# A nanobody against a Leptonema DUF6883 protein

The binder covers a helix of the Leptonema DUF6883 domain-containing protein, along with neighboring loop and strand residues. Acidic groups cluster at one end of the helix, and serines and aliphatic side chains line its length.

Target: MNSPAKLPYGDRARIDDSKITDYLLSLSHPVGSGKARFFLALGYDTESLKASLLSLAIAGEVVHHEVSPYGEKYVVDGTIVSPRSKEAYIRTVWIIDRGEKWPRLVTAHPQEAK

Starting nanobody: QVQLQESGGGSVQPGGSLTLSCAASGYPLIVLNTGWFRQAPGKENEGVAAIDGVGRTITYADSVKGRFTISRDNAKDTVYLRMNSLKPEDTAIYYCASVLVNLPWSSGSVYWGQGTQVTVSS

Predicted starting complex, target first:
């Protein structure tokens, strides 16, 4: 199974606004609140986080690719530069659902660079 | 990939005004930090103004502060440079340039337009 170096159709990647507002930047989300504390501490709001994650979809490196009957999962890693000018190494997870072409964001979180 | 197309250049008398446009295609403008650079004959390329992908961080060269305004319209994927109080020393080819918001301007991944001439003379 050959994994691409870059996310297929990364320049057409989609992020539902609710993924950002209700999960990645939501301090009250039962699973995502730790992620929200991280991104908010870097100075992100909805628009700026969307910009950084979409840019990562374009330029980030595929580090894991998994094919299933339901679609294809891609783990894409790379560096973001926050509104407070801080660099962070971020892991993102994208899915291209079976029958679809465009990746959609599943999650994002800090990752240790090596 | 992104393509950048400048427009709005031309000739104007000292003290005049021009507005340059930089239309981006290929990537949504929100993922691009965009700037204007200029090169006069026999001189090095210099940065003029820059604006980040979301429009919050704006920088200007000292020589243009108070006279030039950079702005963006994400719905039109266009960055503007409004140039007022133009001087003969503003005469140059003006280039739009962009880099992904997560990359530095020093990276090998800067996208350049073809340039538009601005001439300020009597």
């Amino acid at each position: 199974m050959n994994s691409p170096a870059k996310l297929p159709y990364g320049d057409r990647a989609r992020i539902d606004d609710s993924k950002i507002t209700d999960y990645l930047l939501s301090l009250s989300h039962p699973v995502g609140s730790g992620k929200a504390r991280f991104f908010l501490a870097l100075g992100y709001d909805t628009e700026s986080l969307k910009a950084s994650l979409l840019s990562l979809a374009i330029a980030g490196e595929v580090v894991h690719h998994e094919v299933s009957p339901y679609g294809e999962k891609y783990v894409v890693d790379g560096t973001i530069v926050s509104p407070r000018s801080k660099e962070a190494y971020i892991r993102t997870v994208w899915i291209i659902d079976r029958g679809e072409k465009w990746p959609r964001l599943v999650t994002a979180h800090p990752q240790e660079a090596k | 990939q992104v393509q950048l197309q400048e427009s709005g250049g031309g000739s104007v008398q000292p003290g005049g005004s021009l507005t340059l446009s930089c239309a981006a295609s290929g990537y949504p403008l929100i993922v691009l930090n965009t700037g204007w650079f200029r090169q006069a004959p026999g001189k090095e390329n210099e940065g003029v103004a820059a604006i980040d992908g979301v429009g919050r961080t704006i920088t200007y060269a000292d020589s243009v502060k108070g006279r030039f305004t950079i702005s963006r319209d994400n719905a039109k994927d266009t960055v503007y440079l409004r140039m007022n109080s133009l001087k003969p020393e503003d005469t140059a080819i003006y280039y739009c340039a962009s880099v992904l918001v997560n990359l530095p301007w020093s990276s090998g991944s800067v996208y350049w337009g073809q340039g538009t001439q601005v001439t300020v003379s009597s």

Numbering is sequential along each chain and follows no antibody scheme. All structures and outcomes are computed, and none has been checked by experiment. Each round modifies the incumbent, the best design so far.

## Round 1: N102H

N102, in CDR3, hydrogen-bonds to target S52 and the backbones of S52 and V81, and rests against T79 and I80. One would expect the N102H variant to bind more weakly than the incumbent. No reliable pose emerges; the ring may fit this polar niche poorly.

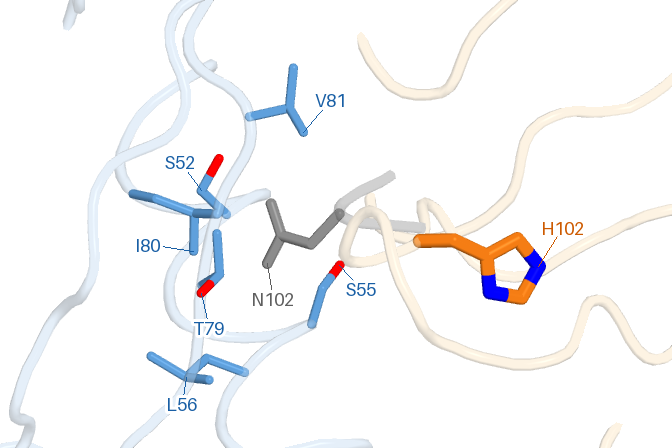
N102H (old side chain gray, new orange) with target S52, S55, L56 and T79–V81 (blue). Throughout, dashed lines are the polar contacts of just the one model drawn; a bond that most other predictions lack is treated as absent in the text.

## Round 2: Y27F/R56P

Y27 in CDR1 lies against target D11 and I58, while R56 in CDR2 forms salt bridges with target D45 and E47. With Y27F/R56P, predicted association is strongly disfavored. The binder's placement is uncertain, and the lost hydroxyl, lost charge or constrained backbone could each contribute.

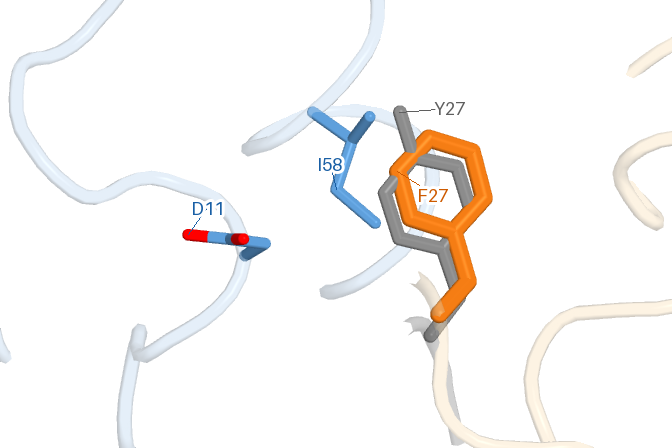
Y27F with target D11 and I58.

## Round 3: N102G

N102G removes the side chain lying between target S52 and I80. The modelled complex weakens. Glycine makes a backbone hydrogen bond to target V81, and binder V101 gains one to target S55, but these apparently cannot replace the amide.

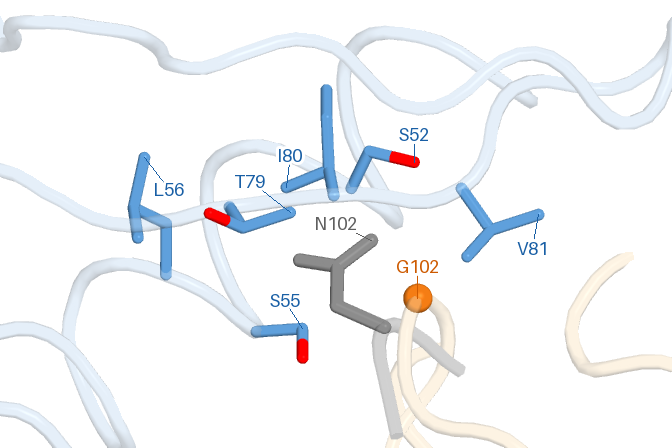
N102G with target S52, S55, L56 and T79–V81.

## Round 4: G53A/L103R

Neither G53 in CDR2 nor L103 in CDR3 contacts the target consistently. The G53A/L103R variant is expected to bind more tightly and becomes the incumbent.

A53 only grazes target A51, as R103 does target A59. Binder I30 shifts from target A51 to L54, while binder V101 gains packing against target S52 and a backbone hydrogen bond to S55. The benefit may be indirect and cannot be assigned to either edit.

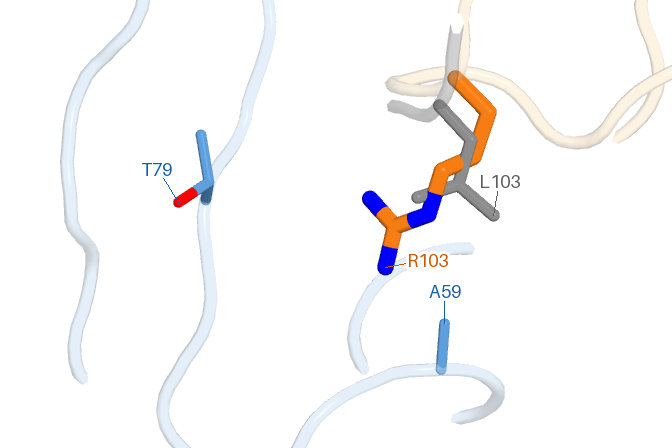
L103R with target A59 and T79.

## Round 5: R56L/L100A

R56 now pairs with target D45, and L100 in CDR3 leans on target I58. For R56L/L100A, computed association is far less favorable. No dependable pose results, plausibly because a salt bridge and a hydrophobic contact are removed together.

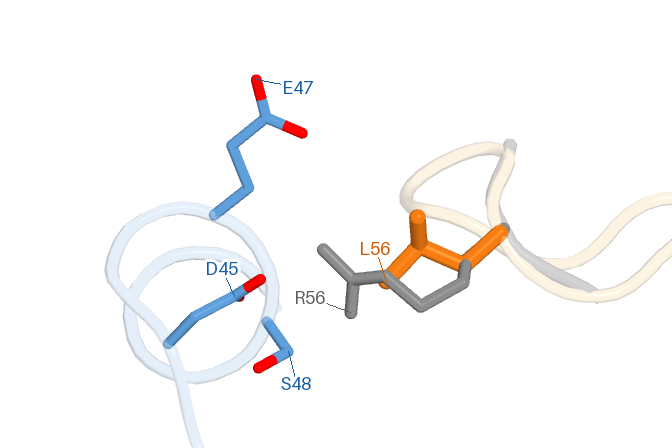
R56L, laid onto the earlier pose, with target D45, E47 and S48.

## Round 6: P28K/S106G

P28 in CDR1 brushes target D11, whereas S106 in CDR3 has no regular partner. With P28K/S106G, the predicted complex loosens. Neither new residue engages the target, and binder I30 loses target L54. Greater loop flexibility may be responsible.

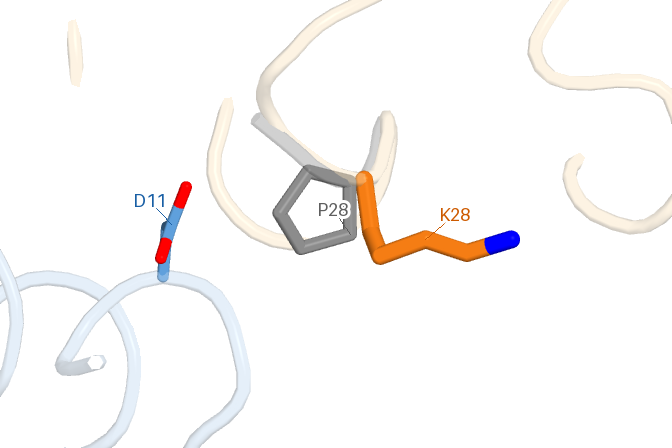
P28K with target D11.

## Round 7: I30R

I30, in CDR1, sits against target L54. One would expect much weaker binding from I30R. Arginine still reaches L54, but binder V101 loses target A51. A long, charged side chain may unsettle this nonpolar patch.

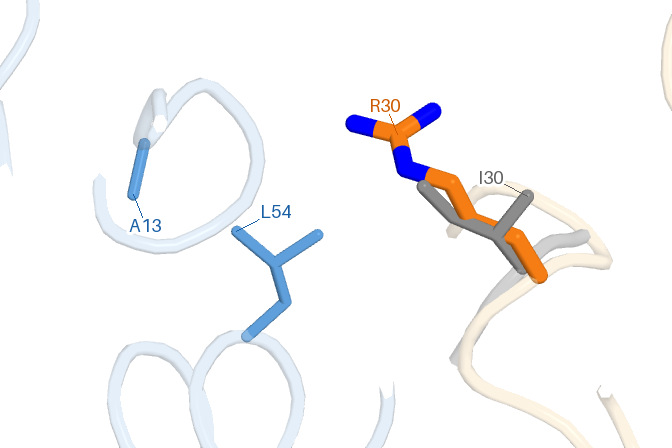
I30R with target A13 and L54.

## Round 8: L100F

L100F replaces the leucine against target I58 with an aromatic residue. Modelled association is heavily disfavored. No clear pose forms, suggesting that the ring is difficult to accommodate beside the helix.

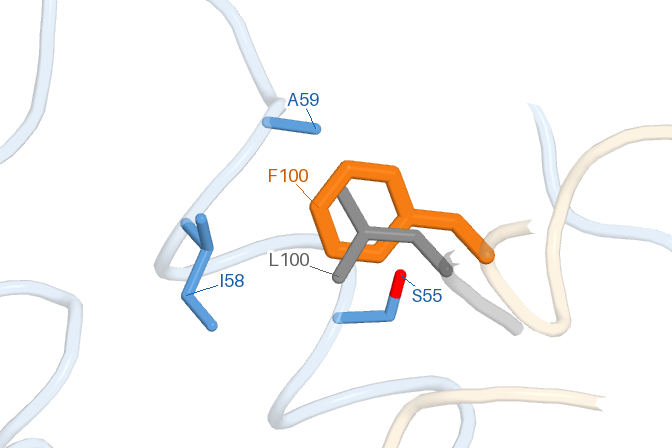
L100F with target S55, I58 and A59.

## Round 9: Y27K/L100I

Y27 and L100 both touch target I58, and Y27 also meets target D11. Owing to Y27K/L100I, the computed complex weakens sharply. Its geometry is unresolved, so the lost ring and the altered branching both remain possible causes.

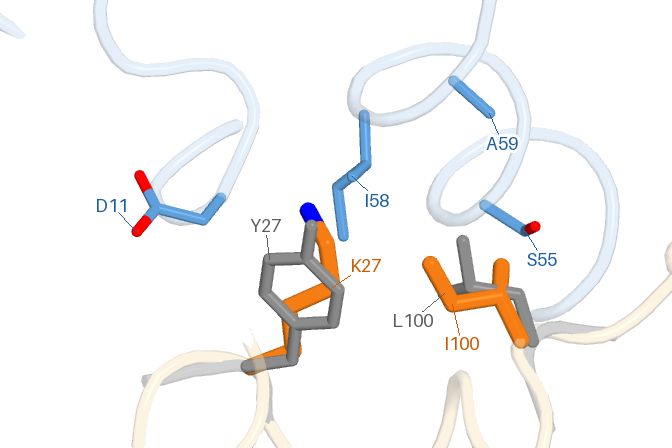
L100I and Y27K, laid onto the earlier pose, with target D11, S55, I58 and A59.

## Round 10: P104R

P104, in CDR3, makes no lasting target contact. The P104R variant is predicted to bind more tightly and is carried forward.

Arginine lies against target V81, hydrogen-bonds to the S85 backbone and forms a salt bridge with E87. Binder N102 gains a hydrogen bond to target S55. These additions apparently outweigh the contacts lost between binder Y27, L100 and V101 and target D11, I58 and S55, respectively.

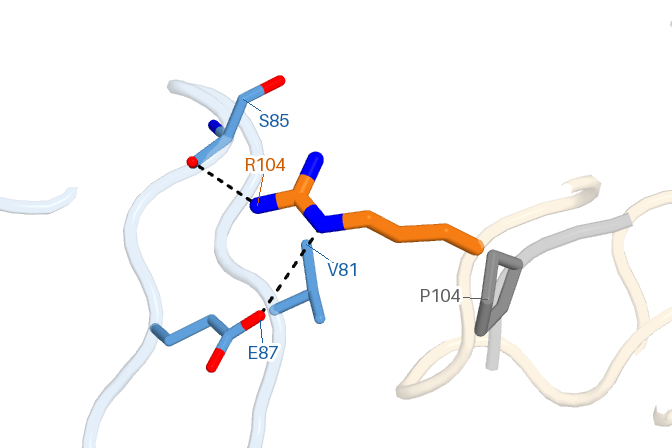
P104R with target V81, S85 and E87.

## Round 11: R56G

In this incumbent, R56 has no persistent target partner. With R56G, predicted association is strongly disfavored, and no trustworthy pose appears. The incumbent's contacts do not explain this, though longer-range attraction to the acidic patch may matter.

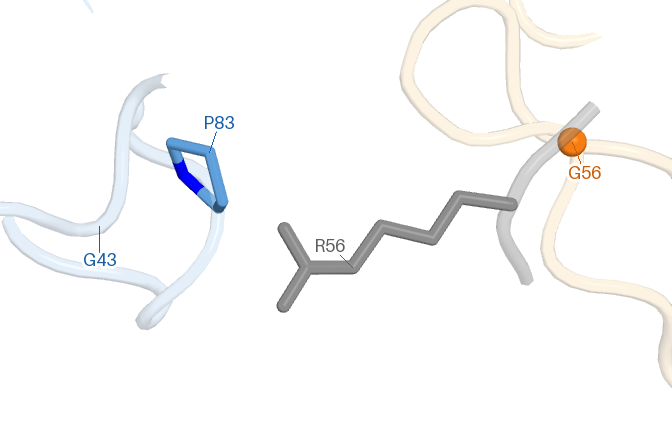
R56G, laid onto the earlier pose, with target G43 and P83.

## Round 12: R103Y/S109N

R103 skims target A59, while S109, also in CDR3, has no stable contact. With R103Y/S109N, the modelled complex strengthens, and both edits are kept.

Y103 settles against target A59, and N109 remains unengaged. Binder R56, L100 and V101 regain contacts with target E47, I58 and S55, respectively. A ring covering alanine's methyl group could steady the loop, although the tyrosine's effect is not isolated.

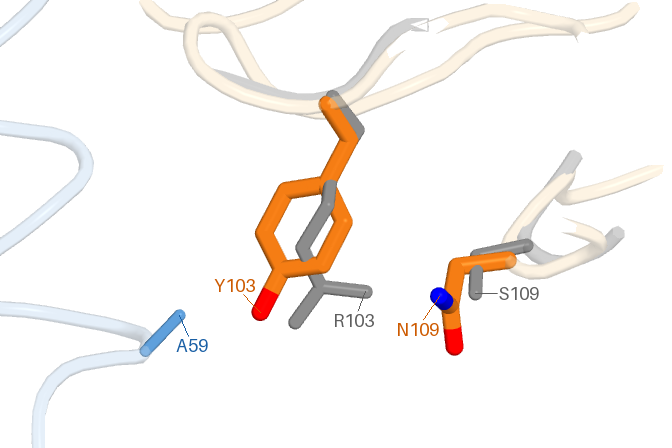
R103Y and S109N with target A59.

## Round 13: R56Y/R104S

R56 pairs with target D45 and E47, and R104 with target E87 and the S85 backbone. One would expect R56Y/R104S to bind far more weakly.

Y56 touches and hydrogen-bonds to target D45, but S104 finds no partner. Binder V101 loses target S52 and S55, and binder N102 loses a hydrogen bond to S52. Neutral groups seem unable to replace the salt bridges on both flanks.

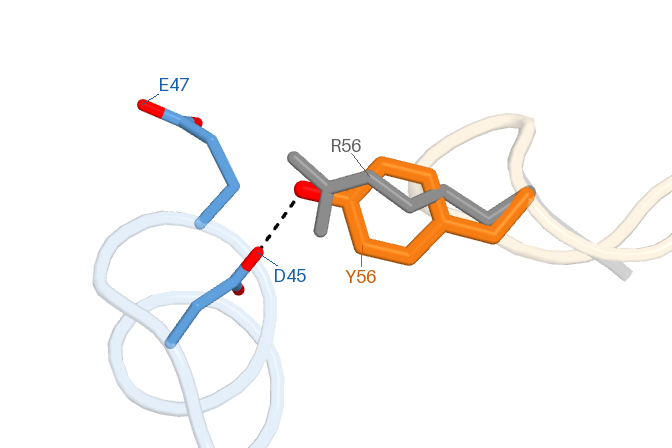
R56Y with target D45 and E47.

## Round 14: P28H/V31I

In CDR1, P28 lightly touches target D11 and V31 rests on target L54. For P28H/V31I, computed association is disfavored. I31 retains L54, while H28 has no steady partner. These small contact changes leave the cause unclear, though proline's rigidity may again be missed.

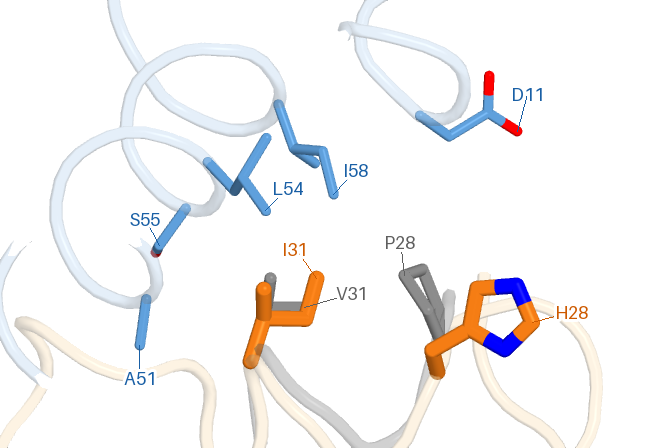
V31I and P28H with target D11, A51, L54, S55 and I58.

## Round 15: Y27D/V101I

Y27 contacts target D11 and I58. V101, in CDR3, nestles against target A51 and S52, its backbone hydrogen-bonded to S55. With Y27D/V101I, the predicted complex weakens greatly.

D27 keeps only I58, and I101 only A51. Binder V54 gains target S48, but binder N102 and Y103 lose target V81 and A59, respectively. Repulsion from target D11 and crowding at the helix are both plausible.

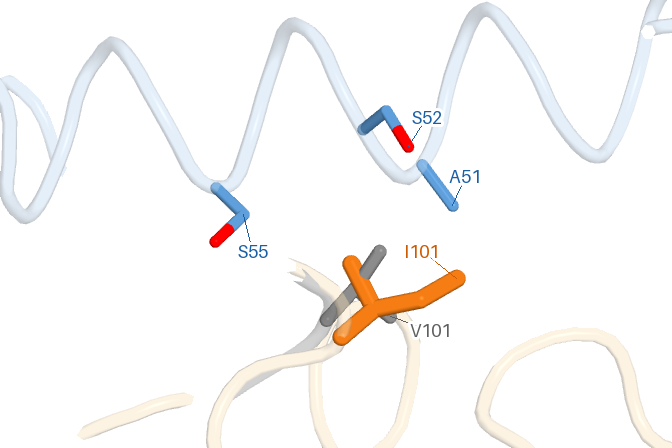
V101I with target A51, S52 and S55.

## Round 16: Y27F/V101L

Y27F/V101L alters the same residues, which face target D11 and the helix. Much weaker binding is expected. F27 keeps target I58 but loses D11; L101 keeps its packing but loses the bond to target S55. Binder N102 also stops packing against target S52. The tyrosine hydroxyl, valine's compactness or both may matter.

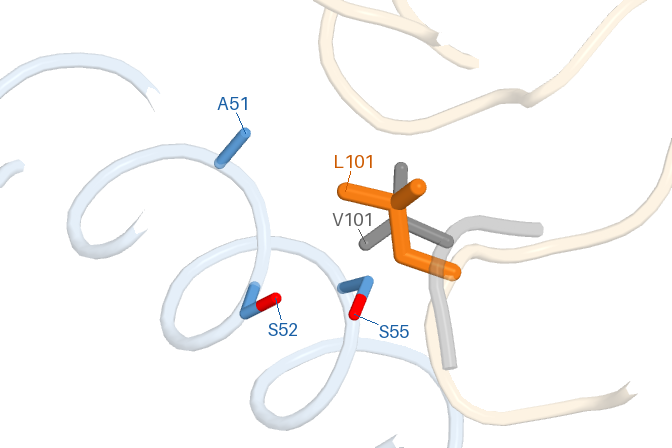
V101L with target A51, S52 and S55.

## Round 17: V54K

V54, in CDR2, lies against target E47. With V54K, modelled association is far less favorable.

Lysine forms a salt bridge with target D45 and touches S48. However, binder V101 loses target S52 and S55, and binder N102 loses its bond to the target V81 backbone. The new ion pair seems to come at the expense of CDR3's fit.

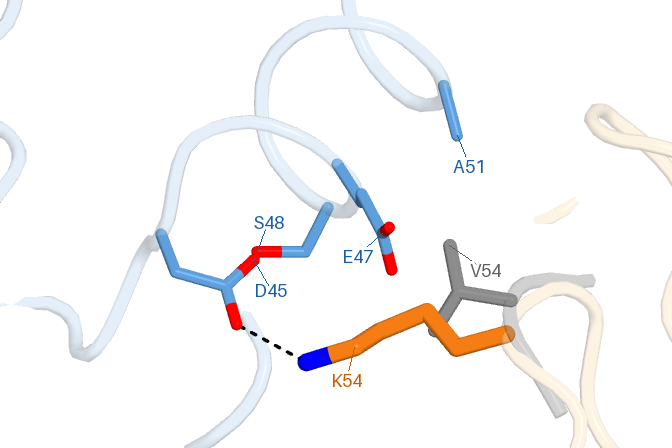
V54K with target D45, E47, S48 and A51.

## The resulting design

The best design comes from round 12. It carries G53A/L103Y/P104R/S109N and is predicted to bind far better than the start, with a confidently modelled interface.

Final nanobody: QVQLQESGGGSVQPGGSLTLSCAASGYPLIVLNTGWFRQAPGKENEGVAAIDAVGRTITYADSVKGRFTISRDNAKDTVYLRMNSLKPEDTAIYYCASVLVNYRWSSGNVYWGQGTQVTVSS

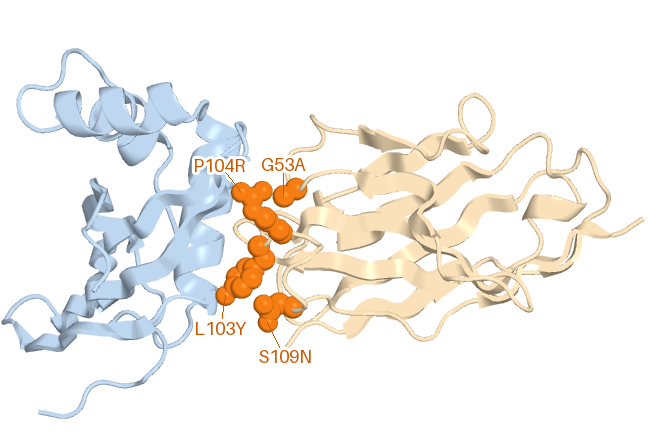
The final complex, with the target pale blue, the binder pale orange and changed side chains as orange spheres.

## What this target wants

The predictions favor a closely fitted CDR3. Compact V101 sits on target A51 and S52, with its backbone bonded to S55, while N102 links the target's helix to the V81 backbone. Beside them, the preferred design has aromatic Y103 over target A59 and long, cationic R104 reaching target S85 and E87. A second arginine, R56, complements target D45 and E47.

Hydrophobic packing completes the interface, with binder Y27 and L100 on target I58, and binder V31 and V54 on target L54 and E47, respectively.

The predictions discourage removing R56, exchanging N102 for histidine or glycine, placing phenylalanine at binder position 100, or adding long cationic side chains at 30 or 54. Replacing binder Y27, P28 or V101 also looks unfavorable, though only paired edits support this. New salt bridges appear useful when they leave the central fit largely intact.